Scientist: The target is a putative bacterial pterin-4-alpha-carbinolamine dehydratase.

Its sequence is: MSQLLTDGEIDAALAELPHWHRAGRSLVRTIEAPTFPDAIALVDRVAVVAEEANHHPDIDIRWRKVTFALSTHSAGGITESDPALARRIDEEARHSGP

The starting minibinder is: GRYVELLEMGPDPDDPRLNRARLRFVSPSGEEDYSTIRFEDPALDVELLRRIFRLIYEEVEVERLGPNAYRFRLARPRRRSR

Predicted structure:
Amino acid sequence: MSQLLTDGEIDAALAELPHWHRAGRSLVRTIEAPTFPDAIALVDRVAVVAEEANHHPDIDIRWRKVTFALSTHSAGGITESDPALARRIDEEARHSGP
Amino acid sequence: GRYVELLEMGPDPDDPRLNRARLRFVSPSGEEDYSTIRFEDPALDVELLRRIFRLIYEEVEVERLGPNAYRFRLARPRRRSR
């Protein structure tokens, strides 16, 4: 049973996630990879992490730009699972680029 | 086992340059999660999704449920090093 974070809790989480911002009911980050294959490789690595966590982002892939939007659909908003996944995605993003 | 249903796949209704796939993930305990993937290249298809799942699982079976609906049965997770 996931509980929605308050606005204050979301702000606190984002203070530790400088690459992410809130957009409505989601935490969002866009990553531009050096090449299209690198963008796909990033998606591959994030898919592994998401599957392990059983928490899956919405993913928008436009050539070299990948946008991850994190939300807990069953709760209708942002829960603790979302910043947790954001941290895992940040770890994988460090492997994608310079 | 674990399975994932591809509920819908085709042109994104809001951006005709994108394809959109809606996925329902079901854990062995029956927990559900949802995800939408949008991809600018029309190459987003079932084989791309199967390839991605093959990175995670040794067995990936694909069953067609309808014209644009599929179920992926996933078994034998690959071990992570460490």
């Amino acid at each position: 049973m996931s509980q929605l974070l308050t606005d204050g809790e979301i702000d606190a989480a984002l203070a530790e996630l400088p690459h992410w911002h809130r957009a409505g009911r989601s935490l969002v980050r866009t990553i531009e990879a050096p090449t299209f294959p690198d963008a796909i490789a990033l998606v591959d690595r994030v898919a592994v992490v998401a599957e392990e966590a059983n928490h899956h982002p919405d993913i928008d892939i436009r050539w070299r730009k990948v946008t991850f939007a994190l939300s807990t659909h069953s709760a209708g908003g942002i829960t603790e699972s979302d910043p947790a996944l954001a941290r895992r995605i940040d770890e994988e993003a460090r492997h994608s680029g310079p | 086992g674990r399975y994932v249903e591809l509920l819908e796949m085709g042109p994104d209704p809001d951006d005709p340059r994108l394809n959109r796939a809606r996925l329902r993930f079901v854990s062995p305990s029956g927990e559900e999660d949802y995800s939408t993937i949008r991809f600018e290249d029309p190459a987003l298809d079932v084989e791309l999704l199967r390839r991605i799942f093959r990175l995670i699982y040794e067995e990936v079976e694909v069953e067609r449920l309808g014209p644009n609906a599929y179920r992926f049965r996933l078994a034998r997770p690959r071990r992570r090093s460490r």

Colleague: Every structure and outcome here is computed, so each is a plausible prediction that no measurement has verified.

Scientist: How does the binder fare with p.Arg51Lys + p.Ile56Trp?

Colleague: It scores far below the starting design, which remains the baseline. In the binder's helix, Arg51 forms a salt bridge with target Asp44, and Ile56 rests against target Val48 and Glu51. Lysine keeps the charge with less reach, while tryptophan may be too bulky. The candidate cannot be placed reliably on the target, and either edit could be responsible.

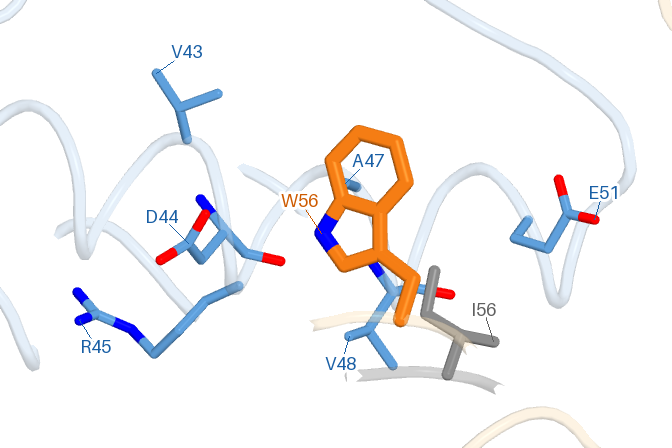
Binder edit p.Ile56Trp is overlaid on the baseline's pose, with the old side chain gray, the new one orange and target residues, including Val48 and Glu51, blue. Dashes in these pictures mark polar contacts in a single prediction; the description keeps to bonds found in a majority of the models.

Scientist: What about p.Phe25Ile + p.Leu55Phe?

Colleague: Predicted affinity falls sharply, and the binding arrangement becomes uncertain. Phe25, on the binder's second strand, lies against target His56, while the binder's helical Leu55 meets target Asp44. Removing one aromatic ring may leave a gap, and adding another may crowd the helix, but the effects cannot be separated.

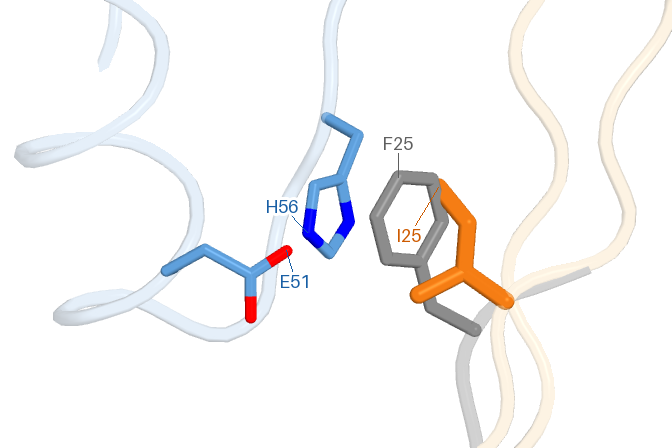
Binder edit p.Phe25Ile is shown with target Glu51 and His56.

Scientist: And p.Ser35Phe + p.Thr36Arg?

Colleague: That candidate is predicted to bind far worse. Both positions lie on the binder's third strand, which pairs with a target strand. Ser35 hydrogen-bonds to the backbone of target Pro57, and the backbone of Thr36 bonds to target Asp58 and Ile59. Larger side chains might disturb this pairing, though there is no dependable new complex to inspect.

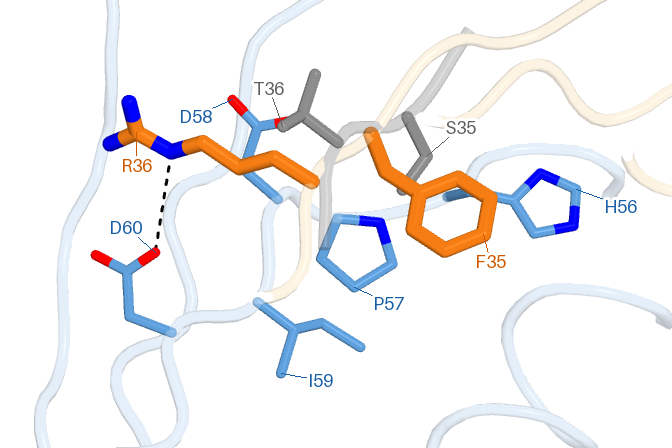
Binder edits p.Ser35Phe + p.Thr36Arg appear with target Pro57, Asp58 and Ile59.

Scientist: What happens with p.Leu18Trp + p.Thr36Asn?

Colleague: The pair scores below the baseline, with no trustworthy placement. Leu18, on the binder's second strand, leans on target Arg62, where tryptophan may fit poorly. Asparagine also favors strands less than threonine does, so it could loosen the backbone bonds to target Asp58 and Ile59.

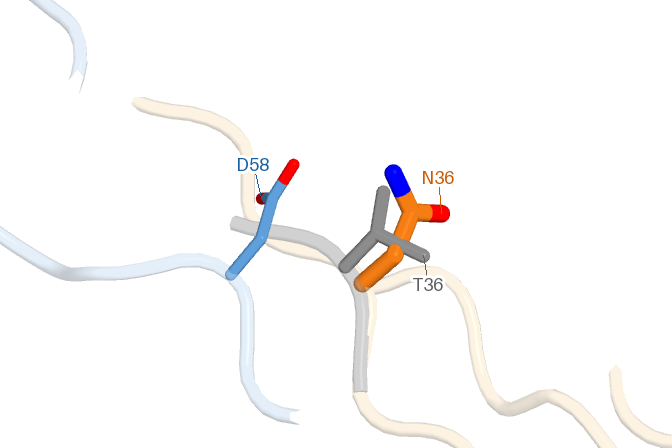
Binder edit p.Thr36Asn is drawn beside target Asp58.

Scientist: How does p.Asp33Ser + p.Phe39Val compare?

Colleague: It is predicted to be very harmful. On the binder's third strand, Asp33 hydrogen-bonds to the backbone and side chain of target His56, while Phe39 covers a hydrophobic patch of target Phe36, Ile40 and Ile61. The shorter replacements may not reach these partners, but the candidate's position is too uncertain to tell.

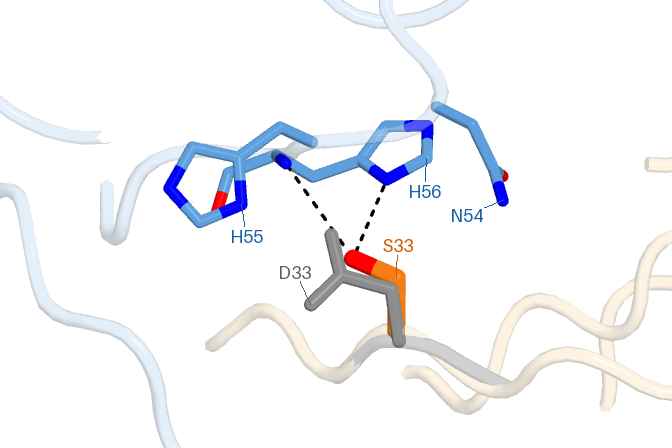
Binder edit p.Asp33Ser is shown with target Asn54, His55 and His56.

Scientist: What does p.Arg17Phe do?

Colleague: It is predicted to be harmless, scoring about level with the baseline, and is not kept. Arg17, in a binder loop, sits near the similarly positive target Arg62. Phenylalanine removes that charge but finds no lasting contact, which suggests the repulsion costs little.

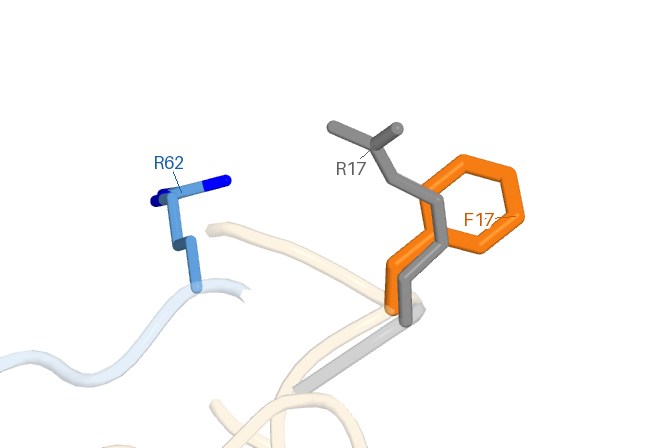
Binder edit p.Arg17Phe appears with target Arg62.

Scientist: And p.Tyr57His?

Colleague: Predicted affinity falls steeply. Tyr57, in a binder loop, both lies against target Glu51 and hydrogen-bonds to it. With histidine, no reliable bound arrangement emerges. Since this edit comes alone, it suggests that tyrosine's larger ring, its far-reaching hydroxyl or both matter here.

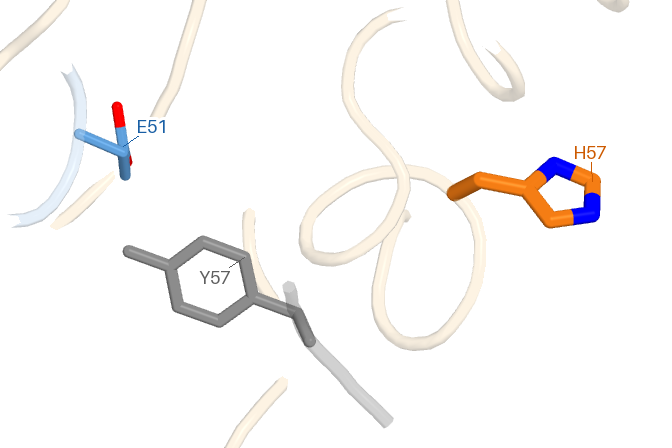
Binder edit p.Tyr57His is overlaid on the baseline's pose beside target Glu51.

Scientist: What about p.Glu40Val + p.Leu55Val?

Colleague: This candidate is predicted to bind better and becomes the baseline. On the binder's third strand, Val40 keeps glutamate's backbone bond to target Ile61 and its contact with target Arg62, and adds packing against target Trp63. Binder Val55 meets target Asp44 as leucine did. Valine suits strands and nonpolar neighbors, so position 40 is a plausible source of the gain, but neither edit is isolated.

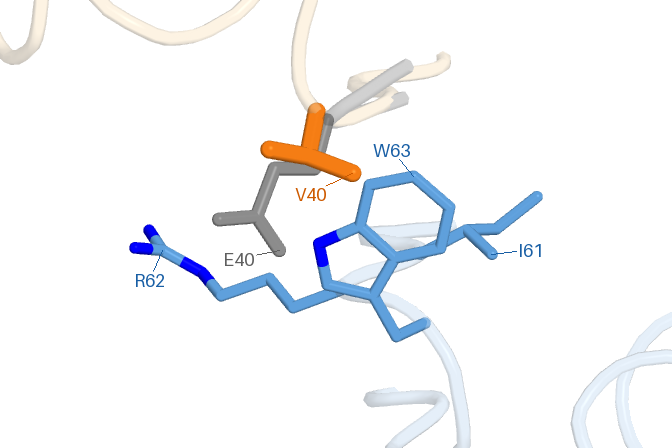
Binder edit p.Glu40Val is drawn with target Ile61, Arg62 and Trp63.

Scientist: How does p.Arg51Phe + p.Tyr57Glu fare?

Colleague: It scores far below the new baseline and has no convincing placement. Phenylalanine cannot reproduce binder Arg51's salt bridge to target Asp44, and glutamate puts a negative charge where binder Tyr57 met target Glu51. Both seem poorly matched to this acidic target helix.

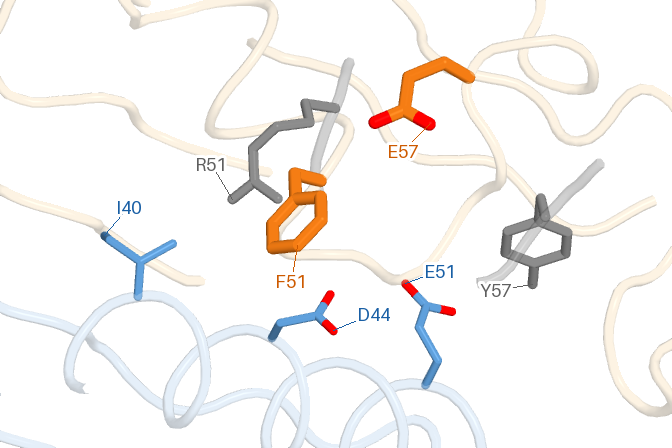
Binder edits p.Arg51Phe + p.Tyr57Glu are shown with target Ile40, Asp44 and Glu51.

Scientist: And p.Arg51Tyr + p.Arg82Thr?

Colleague: Together they are predicted to be harmful. Binder Tyr51 only grazes target Asp44, where arginine made a salt bridge. At the binder's tail, Arg82 merely brushes target His95, and threonine has no persistent partner. The lost salt bridge is the likelier cause, though the tail could contribute.

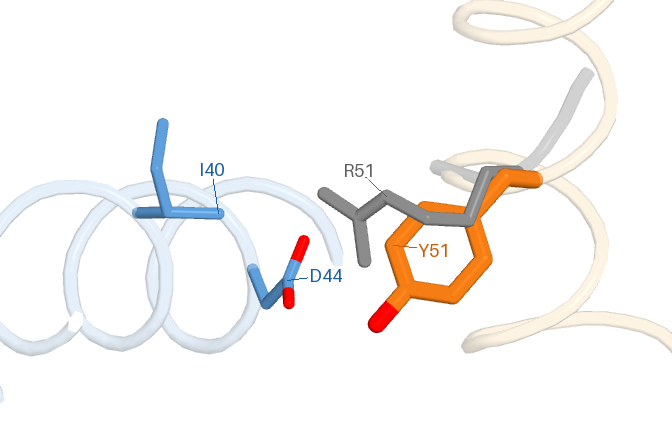
Binder edit p.Arg51Tyr appears with target Ile40 and Asp44.

Scientist: What comes of p.Ile52Leu?

Colleague: Predicted affinity is essentially unchanged, so the baseline stays. Ile52, in the binder's helix, has only glancing contact with target Asp44 and Ala47. Leucine settles against Ala47, but that small nonpolar contact apparently adds little.

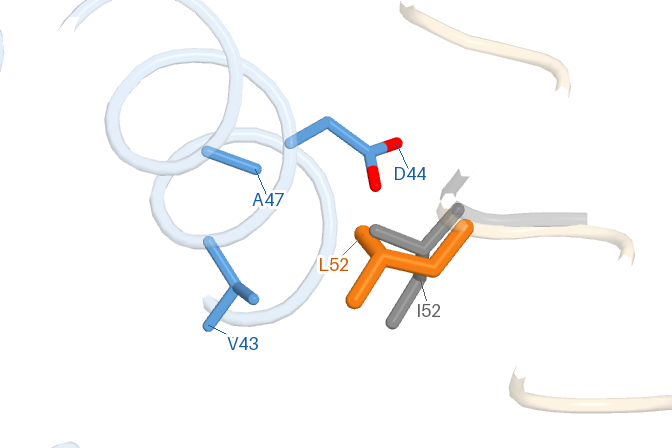
Binder edit p.Ile52Leu is drawn with target Val43, Asp44 and Ala47.

Scientist: How about p.Arg2Gln?

Colleague: The candidate is predicted to bind worse. Arg2, in the binder's opening loop, lies along target Glu51, forms a salt bridge with it and hydrogen-bonds to target Asn54. Glutamine manages only a hydrogen bond to Glu51, so arginine's charge and length probably both help.

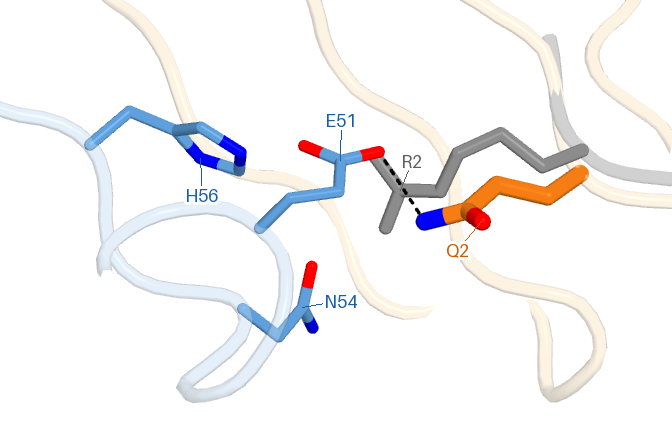
Binder edit p.Arg2Gln is shown with target Glu51, Asn54 and His56.

Scientist: And p.Arg2Thr + p.Tyr57Lys?

Colleague: Predicted affinity falls a long way, leaving the complex poorly defined. Both edits replace binder residues that hold target Glu51. Lysine offers a complementary charge, but that apparently cannot make up for losing the arginine and tyrosine together.

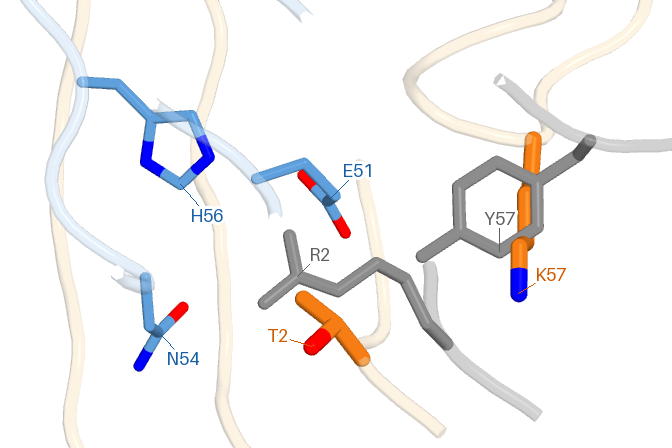
Binder edits p.Arg2Thr + p.Tyr57Lys appear with target Glu51, Asn54 and His56.

Scientist: What does p.Phe39Met do?

Colleague: It scores above the baseline and is carried forward. On the binder's third strand, methionine still touches target Phe36 and Ile61, though no longer Ile40. Elsewhere, binder Arg38 gains a salt bridge to target Asp60 while nearing the positive target Arg62, and binder Arg80 comes to rest on target Glu52. A flexible nonpolar chain may let the strand settle better, but these mixed changes give no clear explanation.

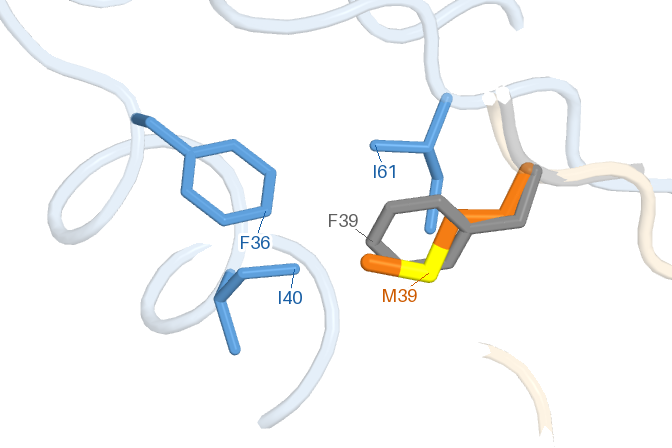
Binder edit p.Phe39Met is drawn with target Phe36, Ile40 and Ile61.

Scientist: What about p.Met39Gln?

Colleague: It is predicted to bind far worse, so methionine stays. Glutamine keeps contact with target Ile61 but loses target Phe36. Binder Arg38 is no longer near target Arg62, and binder Ile37 gains contact with target Ile59, yet neither change compensates. Glutamine resembles methionine in size, so its polarity is the likely problem on a patch that also accepts phenylalanine.

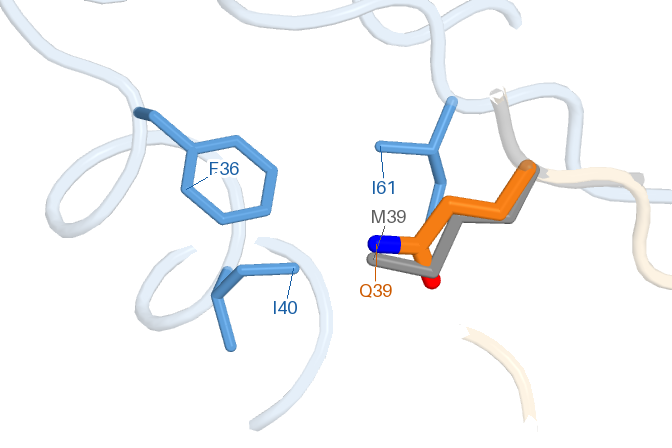
Binder edit p.Met39Gln is shown with target Phe36, Ile40 and Ile61.

Scientist: And p.Ala43Phe?

Colleague: Predicted affinity rises sharply, making this the baseline. Ala43, in a binder loop, has no stable contact with the target, whereas phenylalanine reaches target Phe36 and Trp63. Binder Arg38 loses both its salt bridge to target Asp60 and its proximity to target Arg62. Covering the aromatic surface probably outweighs the lost bridge.

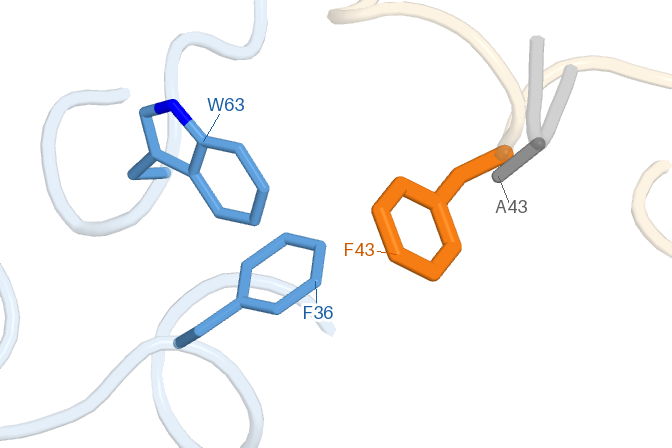
Binder edit p.Ala43Phe appears with target Phe36 and Trp63.

Scientist: Which design comes out best overall?

Colleague: The one carrying p.Phe39Met + p.Glu40Val + p.Ala43Phe + p.Leu55Val. It is predicted to bind far better than the start, with a confidently modelled interface.

Its sequence is: GRYVELLEMGPDPDDPRLNRARLRFVSPSGEEDYSTIRMVDPFLDVELLRRIFRVIYEEVEVERLGPNAYRFRLARPRRRSR

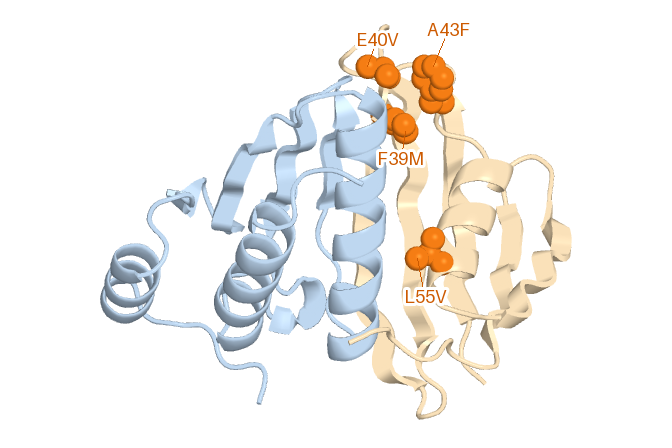
The whole final complex shows the target in pale blue and the binder in pale orange, with side chains that differ from the start as orange spheres.

Scientist: So what does this target want from a binder?

Colleague: The predictions favor a binder strand whose backbone, at positions 36, 38 and 40, pairs with target Ile59 and Ile61, with the binder's small polar Asp33 and Ser35 bonding to the adjoining target loop. They also favor hydrophobic cover for target Phe36, Ile61 and Trp63: flexible methionine at binder position 39, an aromatic ring at 43 and probably valine at 40.

Along the target's acidic helix, they favor binder Arg51 facing target Asp44, binder Arg2 and Tyr57 around target Glu51, and modest aliphatic side chains at binder positions 55 and 56.

They argue against polar glutamine at binder position 39 and against replacing binder Arg2 or Tyr57. Giving up binder Arg51, or adding bulk at binder positions 35, 36, 55 or 56, also looks unfavorable, though that evidence comes only from paired edits.